Client: How does this nanobody sit on its target, a helix-turn-helix domain from Providencia?

Target: MKNSLISDLAASKLKELRVSHGYKIHDMAIKLNKSDQQLFRYEKGVNKIDLDTIINYLEVLKIDINHFFSELYSEIKRIENQSERNECYVDDCSQVELSH

Starting design: QVQLVESGGALVQPGGSLRLSCAASGFTFSTYSFRWYRQAPGKEREWVAAITTGGSYTTYEDSVKGRFTISRDDARNTVYLQMNSLKPEDTAVYYCAAREFFYNGYYRVSDDKDHWGQGTQVTVSS

Modelled complex:
Amino acid sequence: MKNSLISDLAASKLKELRVSHGYKIHDMAIKLNKSDQQLFRYEKGVNKIDLDTIINYLEVLKIDINHFFSELYSEIKRIENQSERNECYVDDCSQVELSH
Amino acid sequence: QVQLVESGGALVQPGGSLRLSCAASGFTFSTYSFRWYRQAPGKEREWVAAITTGGSYTTYEDSVKGRFTISRDDARNTVYLQMNSLKPEDTAVYYCAAREFFYNGYYRVSDDKDHWGQGTQVTVSS
Repeated sequence: MKNSLISDLAASKLKELRVSHGYKIHDMAIKLNKSDQQLFRYEKGVNKIDLDTIINYLEVLKIDINHFFSELYSEIKRIENQSERNECYVDDCSQVELSH
Repeated sequence: QVQLVESGGALVQPGGSLRLSCAASGFTFSTYSFRWYRQAPGKEREWVAAITTGGSYTTYEDSVKGRFTISRDDARNTVYLQMNSLKPEDTAVYYCAAREFFYNGYYRVSDDKDHWGQGTQVTVSS
């Protein structure tokens, strides 16, 4: 499940950054040369966002690519540590949010 | 219920400094990202600066970059905009906006609702 979760987390972080830059979805979609629907589906995790799209998104936002992936990695580790710390028993652990 | 109250707007001379505050109540502050907007008379409201949940990213509109600094104090439920080297074109009503981003399992979700304050007037004039 980590593969889906990593790309979904990345896409949702990109959405937060888009909103923070005052871009509506249409404005960003134009800059990425994507349809509004394609971008919406990436941000919601309906379609798995590809690396080229992530990079172009970050370039439009003028966000340091190294900083973005460093923060993404840190967040993934934080989520994993919370699962372990919550006394998550290996056999019964949290299948609901991990299954998509 | 989410409430945002801006303060700190004043009349100031060109080259001066001000710090705006956005006091937030009625929600879990740490799950919100914040933005500052401004609206000059007869103009559309424009984005100025933003800070993400957790404060990992701060971003600025080009004309304020290097002069304005956004920050958040989660212990005081307050967002700040430090404005230095103020110019007459910075004259506007400044608004704070907030949007929640939180985890639902592994998804980072938002209800896509912005909450707005009432605004605080900044006037830069001799």

Consultant: All structures and binding effects here are computed, not measured. Numbering is sequential along each chain, and residues are the nanobody's unless I call them the target's.

CDR2 hydrogen-bonds to target Glu16 and His67 and sets Tyr57 against a largely hydrophobic patch. Framework Trp47 covers target Ser20, His21 and Gly22. CDR3 lays aromatic rings along the helices and forms salt bridges through Arg108 and Asp112.

Client: What does Ser110Gly do in CDR3?

Consultant: It underperforms the starting design in silico. Serine only grazes target Lys15, yet the variant has no reliable pose. Glycine may loosen the loop.

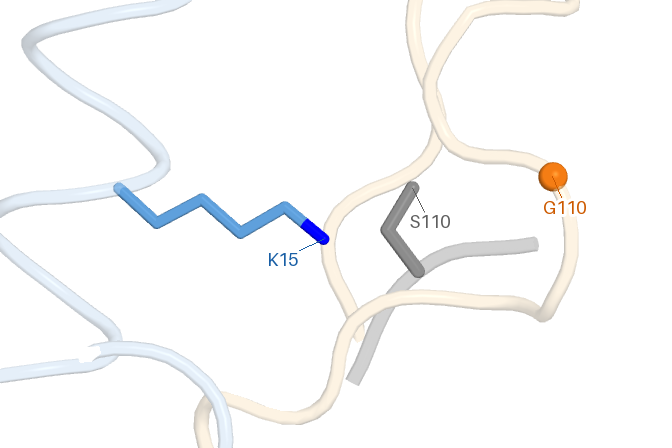
Ser110Gly overlaid on the earlier pose near target Lys15, with the old side chain gray, the new orange and target residues blue. The close-ups each come from a single predicted structure, whose polar contacts are dashed; the text follows the consensus of the predictions, so the two can differ.

Client: And Ser56Asn + Arg99Met?

Consultant: The predicted effect is negative. Ser56 in CDR2 has a backbone hydrogen bond with target His67 and touches target Glu71, while Arg99 in CDR3 rests on target Val19. The variant cannot be placed confidently, and neither substitution can be blamed alone.

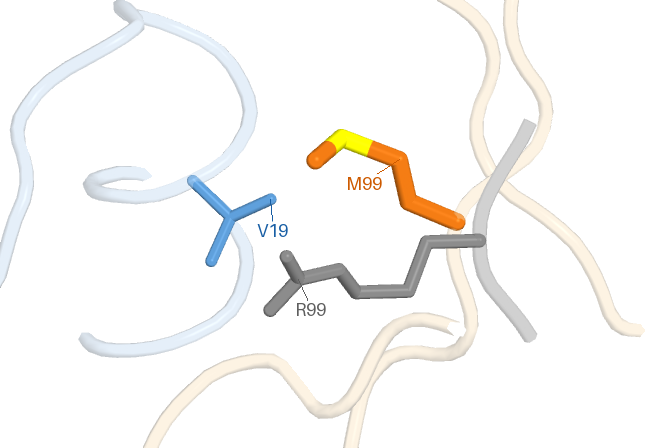
Arg99Met overlaid on the earlier pose beside target Val19.

Client: What about Tyr106Gly in CDR3?

Consultant: Predicted affinity is about unchanged, so the starting design stays. Tyrosine lies against target Leu5 and Ile79; glycine merely brushes that leucine, and the pose shifts. The ring appears dispensable.

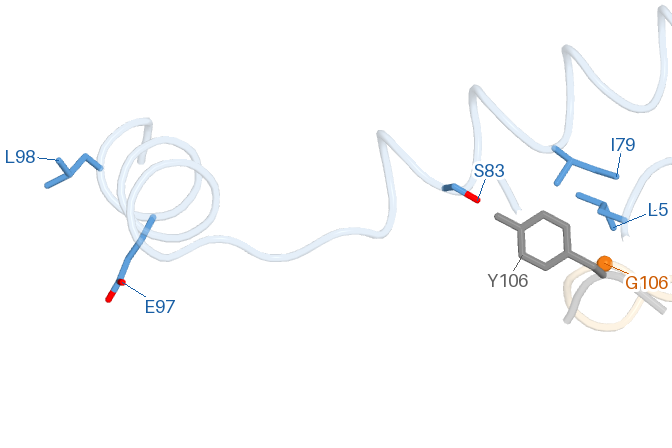
Tyr106Gly with target Leu5, Ile79 and Ser83.

Client: Asp112Ala, further along that loop?

Consultant: It is expected to reduce affinity. Aspartate forms salt bridges with target Lys15 and Lys44, and with alanine no dependable pose emerges. That charge pairing probably anchors the loop.

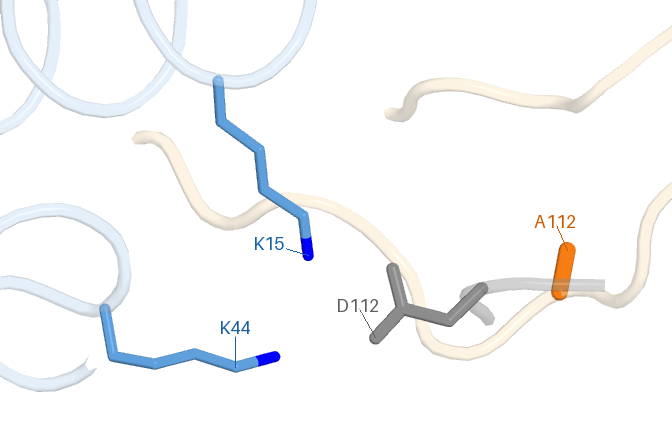
Asp112Ala overlaid on the earlier pose with target Lys15 and Lys44.

Client: How does Thr52Arg fare in CDR2?

Consultant: It underperforms in silico. Threonine fits against target Glu16, whereas arginine leaves the placement uncertain. Although its charge complements glutamate, it may be too long for this space.

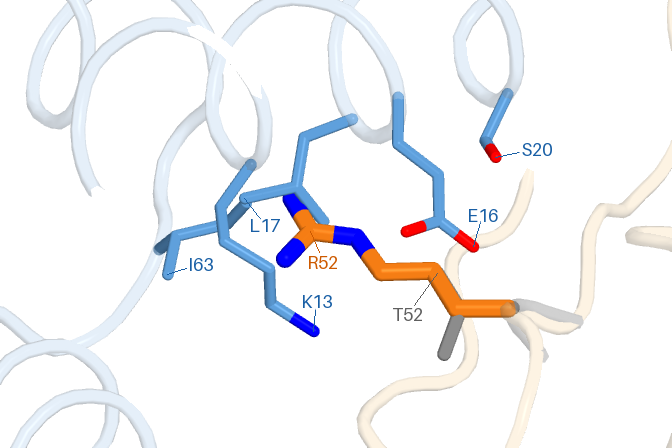
Thr52Arg overlaid on the earlier pose near target Lys13, Glu16 and Leu17.

Client: And Phe101Thr in CDR3?

Consultant: The predicted effect is negative. Phenylalanine covers target Glu16 and Val19, a span threonine probably cannot match, and the variant finds no convincing pose.

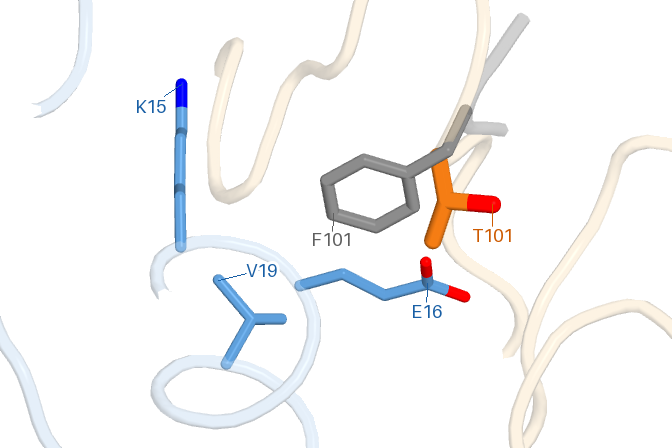
Phe101Thr overlaid on the earlier pose with target Lys15, Glu16 and Val19.

Client: What happens with Tyr57Phe in CDR2?

Consultant: It outperforms the starting design in silico and becomes the best design so far. The ring keeps target Leu17, Ile63, His67 and Phe68 and adds target Lys13 and Glu71. Shedding the hydroxyl plausibly suits this patch, since burying a polar group without a partner is costly. Elsewhere, Tyr106 leaves target Leu5.

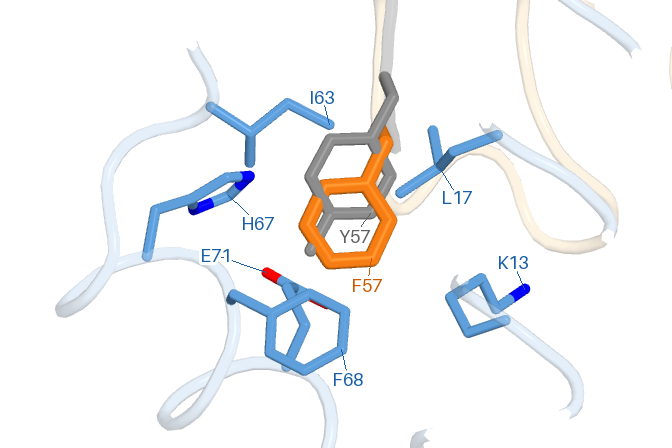
Tyr57Phe among target Lys13, Leu17, Ile63, His67, Phe68 and Glu71.

Client: With Phe57 in place, what does Tyr106Arg do?

Consultant: It is expected to reduce affinity. Neither side chain holds a consistent contact with the target, so the contacts offer no explanation.

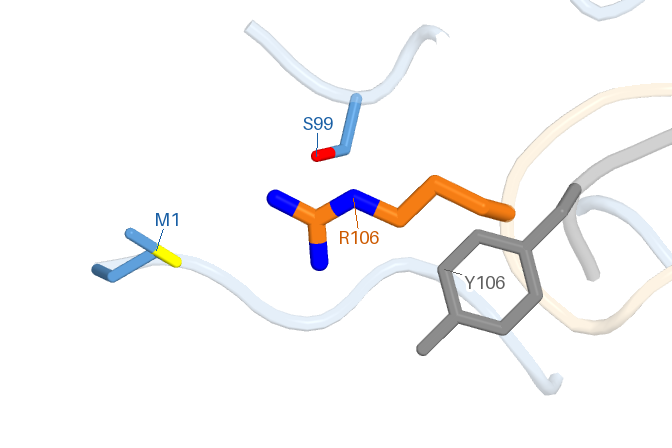
Tyr106Arg with target Met1 and Ser99.

Client: And Tyr106Trp?

Consultant: This variant underperforms the best design so far in silico. Tryptophan reaches target Lys2, Leu5 and Ile79, where tyrosine has no stable partner. Touching more surface evidently need not improve the prediction.

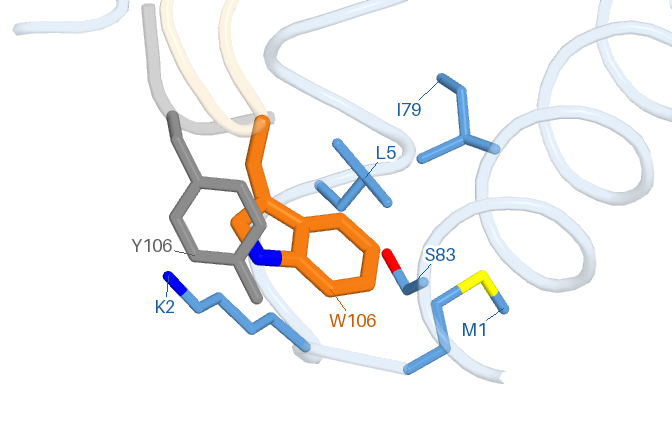
Tyr106Trp with target Lys2, Leu5 and Ile79.

Client: What about Thr59Val in CDR2?

Consultant: The predicted effect is positive, and Val59 joins Phe57 in the best design so far. Threonine touches target His21; valine keeps that contact and adds target Ser20. Exchanging a hydroxyl for a methyl probably improves packing at nearly the same size.

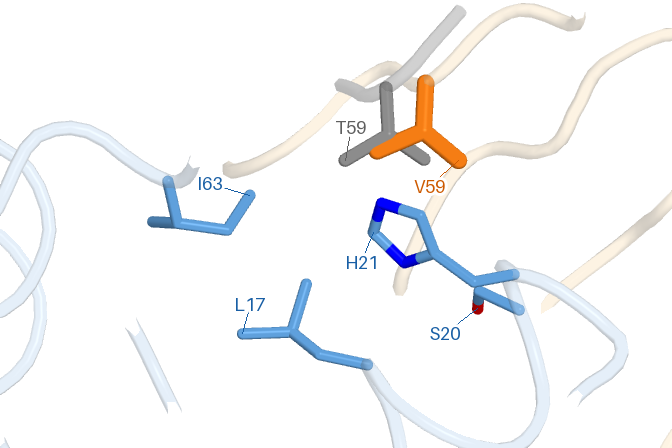
Thr59Val beside target Ser20 and His21.

Client: How about Phe101Tyr + Asn104Pro in CDR3?

Consultant: The pair is expected to reduce affinity sharply. Phe101 spans target Lys15, Glu16 and Val19, but tyrosine retains only the glutamate. Position 104 goes from skimming target Ile79 to resting on target Leu5, the pose shifts, and Tyr103 loses its packing against target Asp8. The added hydroxyl, proline's rigid backbone or both could be responsible.

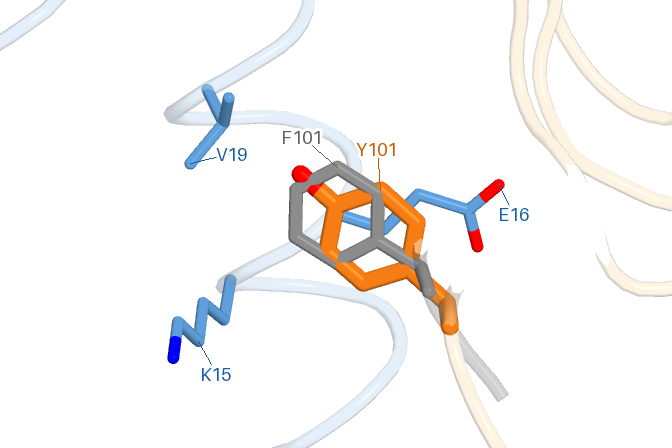
Phe101Tyr with target Lys15, Glu16 and Val19.

Client: What does Tyr106Arg do now that Val59 is present?

Consultant: Its predicted effect is again negative. A faint contact with target Ser83 gives way to one with target Leu5. Asp62 gains a salt bridge to target Lys62, and Tyr103 trades packing on target Asp8 for target Ile79. However, Ser33 and Phe101 lose packing against target Glu16 and Lys15 respectively, and Arg108 nears the similarly charged target Lys13. Those costs may outweigh the gains.

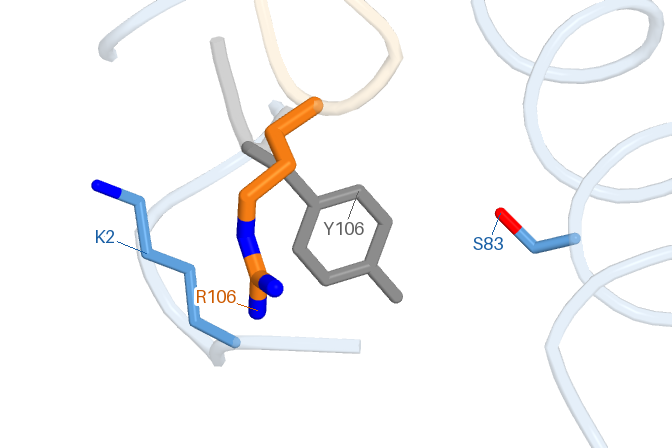
Tyr106Arg with target Lys2 and Ser83.

Client: And Gly105Arg + Ser110Ile, both in CDR3?

Consultant: Together they underperform in silico. Glycine skims target Lys2 and Leu5, whereas arginine lies against target Ile79 and Ser83. Isoleucine firms up serine's marginal contact with target Lys15. These contacts neither explain the loss nor single out a substitution.

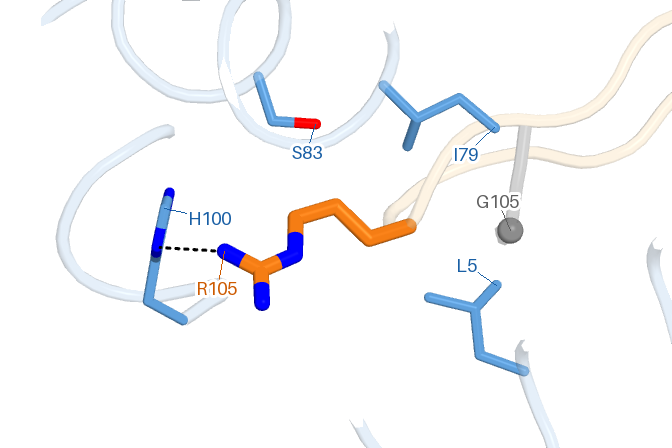
Gly105Arg with target Leu5, Ile79 and Ser83.

Client: What about Tyr103Asn in the same loop?

Consultant: It is expected to reduce affinity. Tyrosine hydrogen-bonds to target Asp8 and lies along target Asp8, Leu9 and Ser12. Asparagine offers just a hydrogen bond to target Glu75, and Thr53 loses packing against target Glu16. A polar link apparently cannot replace the ring's broad surface.

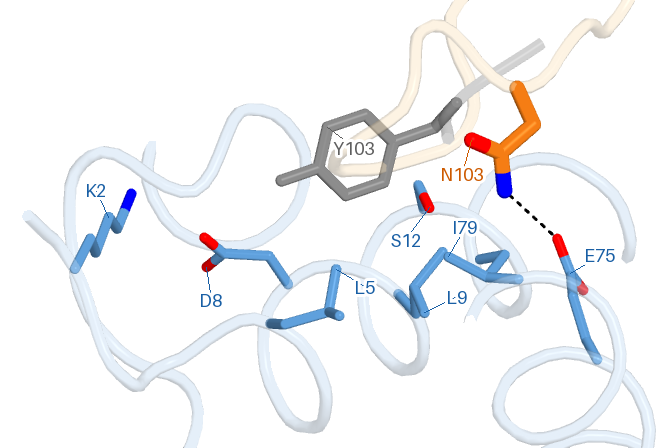
Tyr103Asn with target Asp8, Leu9, Ser12 and Glu75.

Client: How does Thr53Asp fare in CDR2?

Consultant: The predicted effect is strongly negative. Threonine sits against target Glu16, with both backbone and side-chain hydrogen bonds. Aspartate probably repels that glutamate, and no credible pose remains.

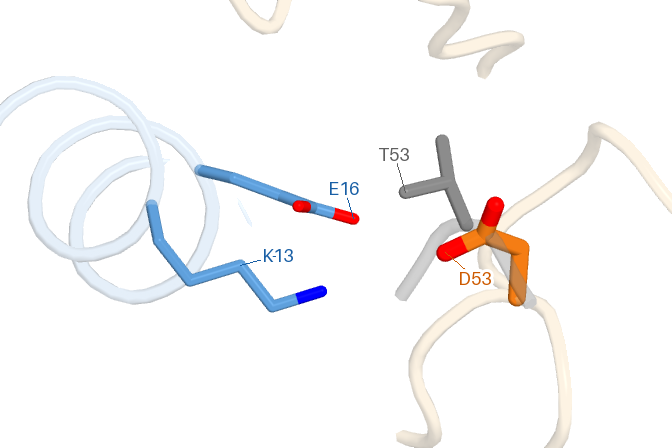
Thr53Asp overlaid on the earlier pose near target Lys13 and Glu16.

Client: And Asn104Ser + Tyr106Arg in CDR3?

Consultant: The pair is expected to enhance affinity, and both are kept. Asn104 grazes target Ile79, while serine has no lasting contact. Arg106 settles on target Leu5, replacing tyrosine's light touch on target Ser83. Tyr103 gives up packing against target Asp8 and Ser12 to meet target Ile79 and hydrogen-bond to target Glu75, and Arg108 gains target Leu9.

Tyr106Arg alone underperforms in silico on this same background, so Ser104 matters, perhaps by letting the loop rearrange. No variant shows whether serine would suffice alone.

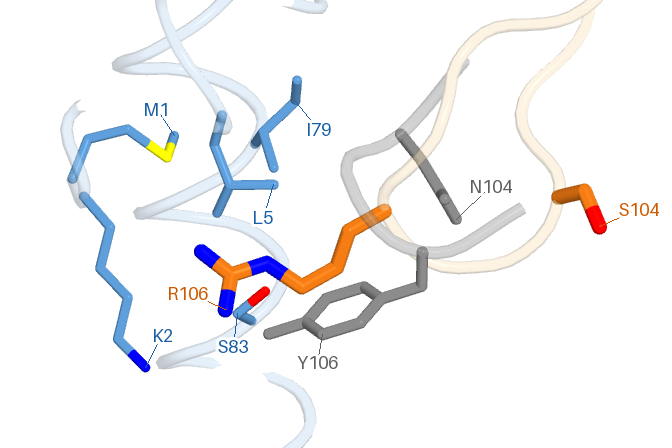
Asn104Ser + Tyr106Arg with target Leu5, Ile79 and Ser83.

Client: Which design is best overall?

Consultant: Tyr57Phe + Thr59Val + Asn104Ser + Tyr106Arg, which far outperforms the starting design in silico and has a confidently predicted interface.

Final design: QVQLVESGGALVQPGGSLRLSCAASGFTFSTYSFRWYRQAPGKEREWVAAITTGGSFTVYEDSVKGRFTISRDDARNTVYLQMNSLKPEDTAVYYCAAREFFYSGRYRVSDDKDHWGQGTQVTVSS

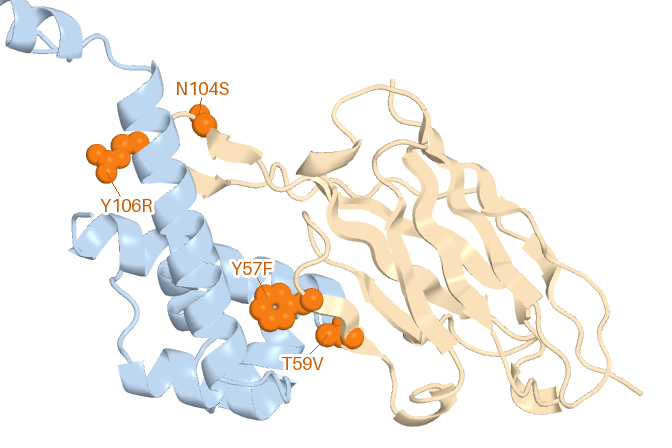
The final complex, with the target pale blue, the nanobody pale orange and side chains that differ from the start as orange spheres.

Client: What does this target want from a binder?

Consultant: The predictions favor compact, uncharged residues beside target Glu16, namely Thr52 and the hydrogen-bonding Thr53, with Arg108 supplying a salt bridge. They favor an acid at 112, facing target Lys15 and Lys44.

Nonpolar side chains are preferred for packing: Phe57 on target Leu17, Ile63 and Phe68, Val59 on target Ser20 and His21, and Phe101 over target Val19. Tyrosine suits 103, reaching target Leu9, Glu75 and Ile79. Arg106 is favored only alongside Ser104, so these loop positions are best judged together.

The predictions argue against arginine at 52, glycine at 110, small polar replacements for the rings at 101 and 103, and removing the charge at 112. They argue most strongly against an acid at 53 and the pairing of Tyr101 with Pro104.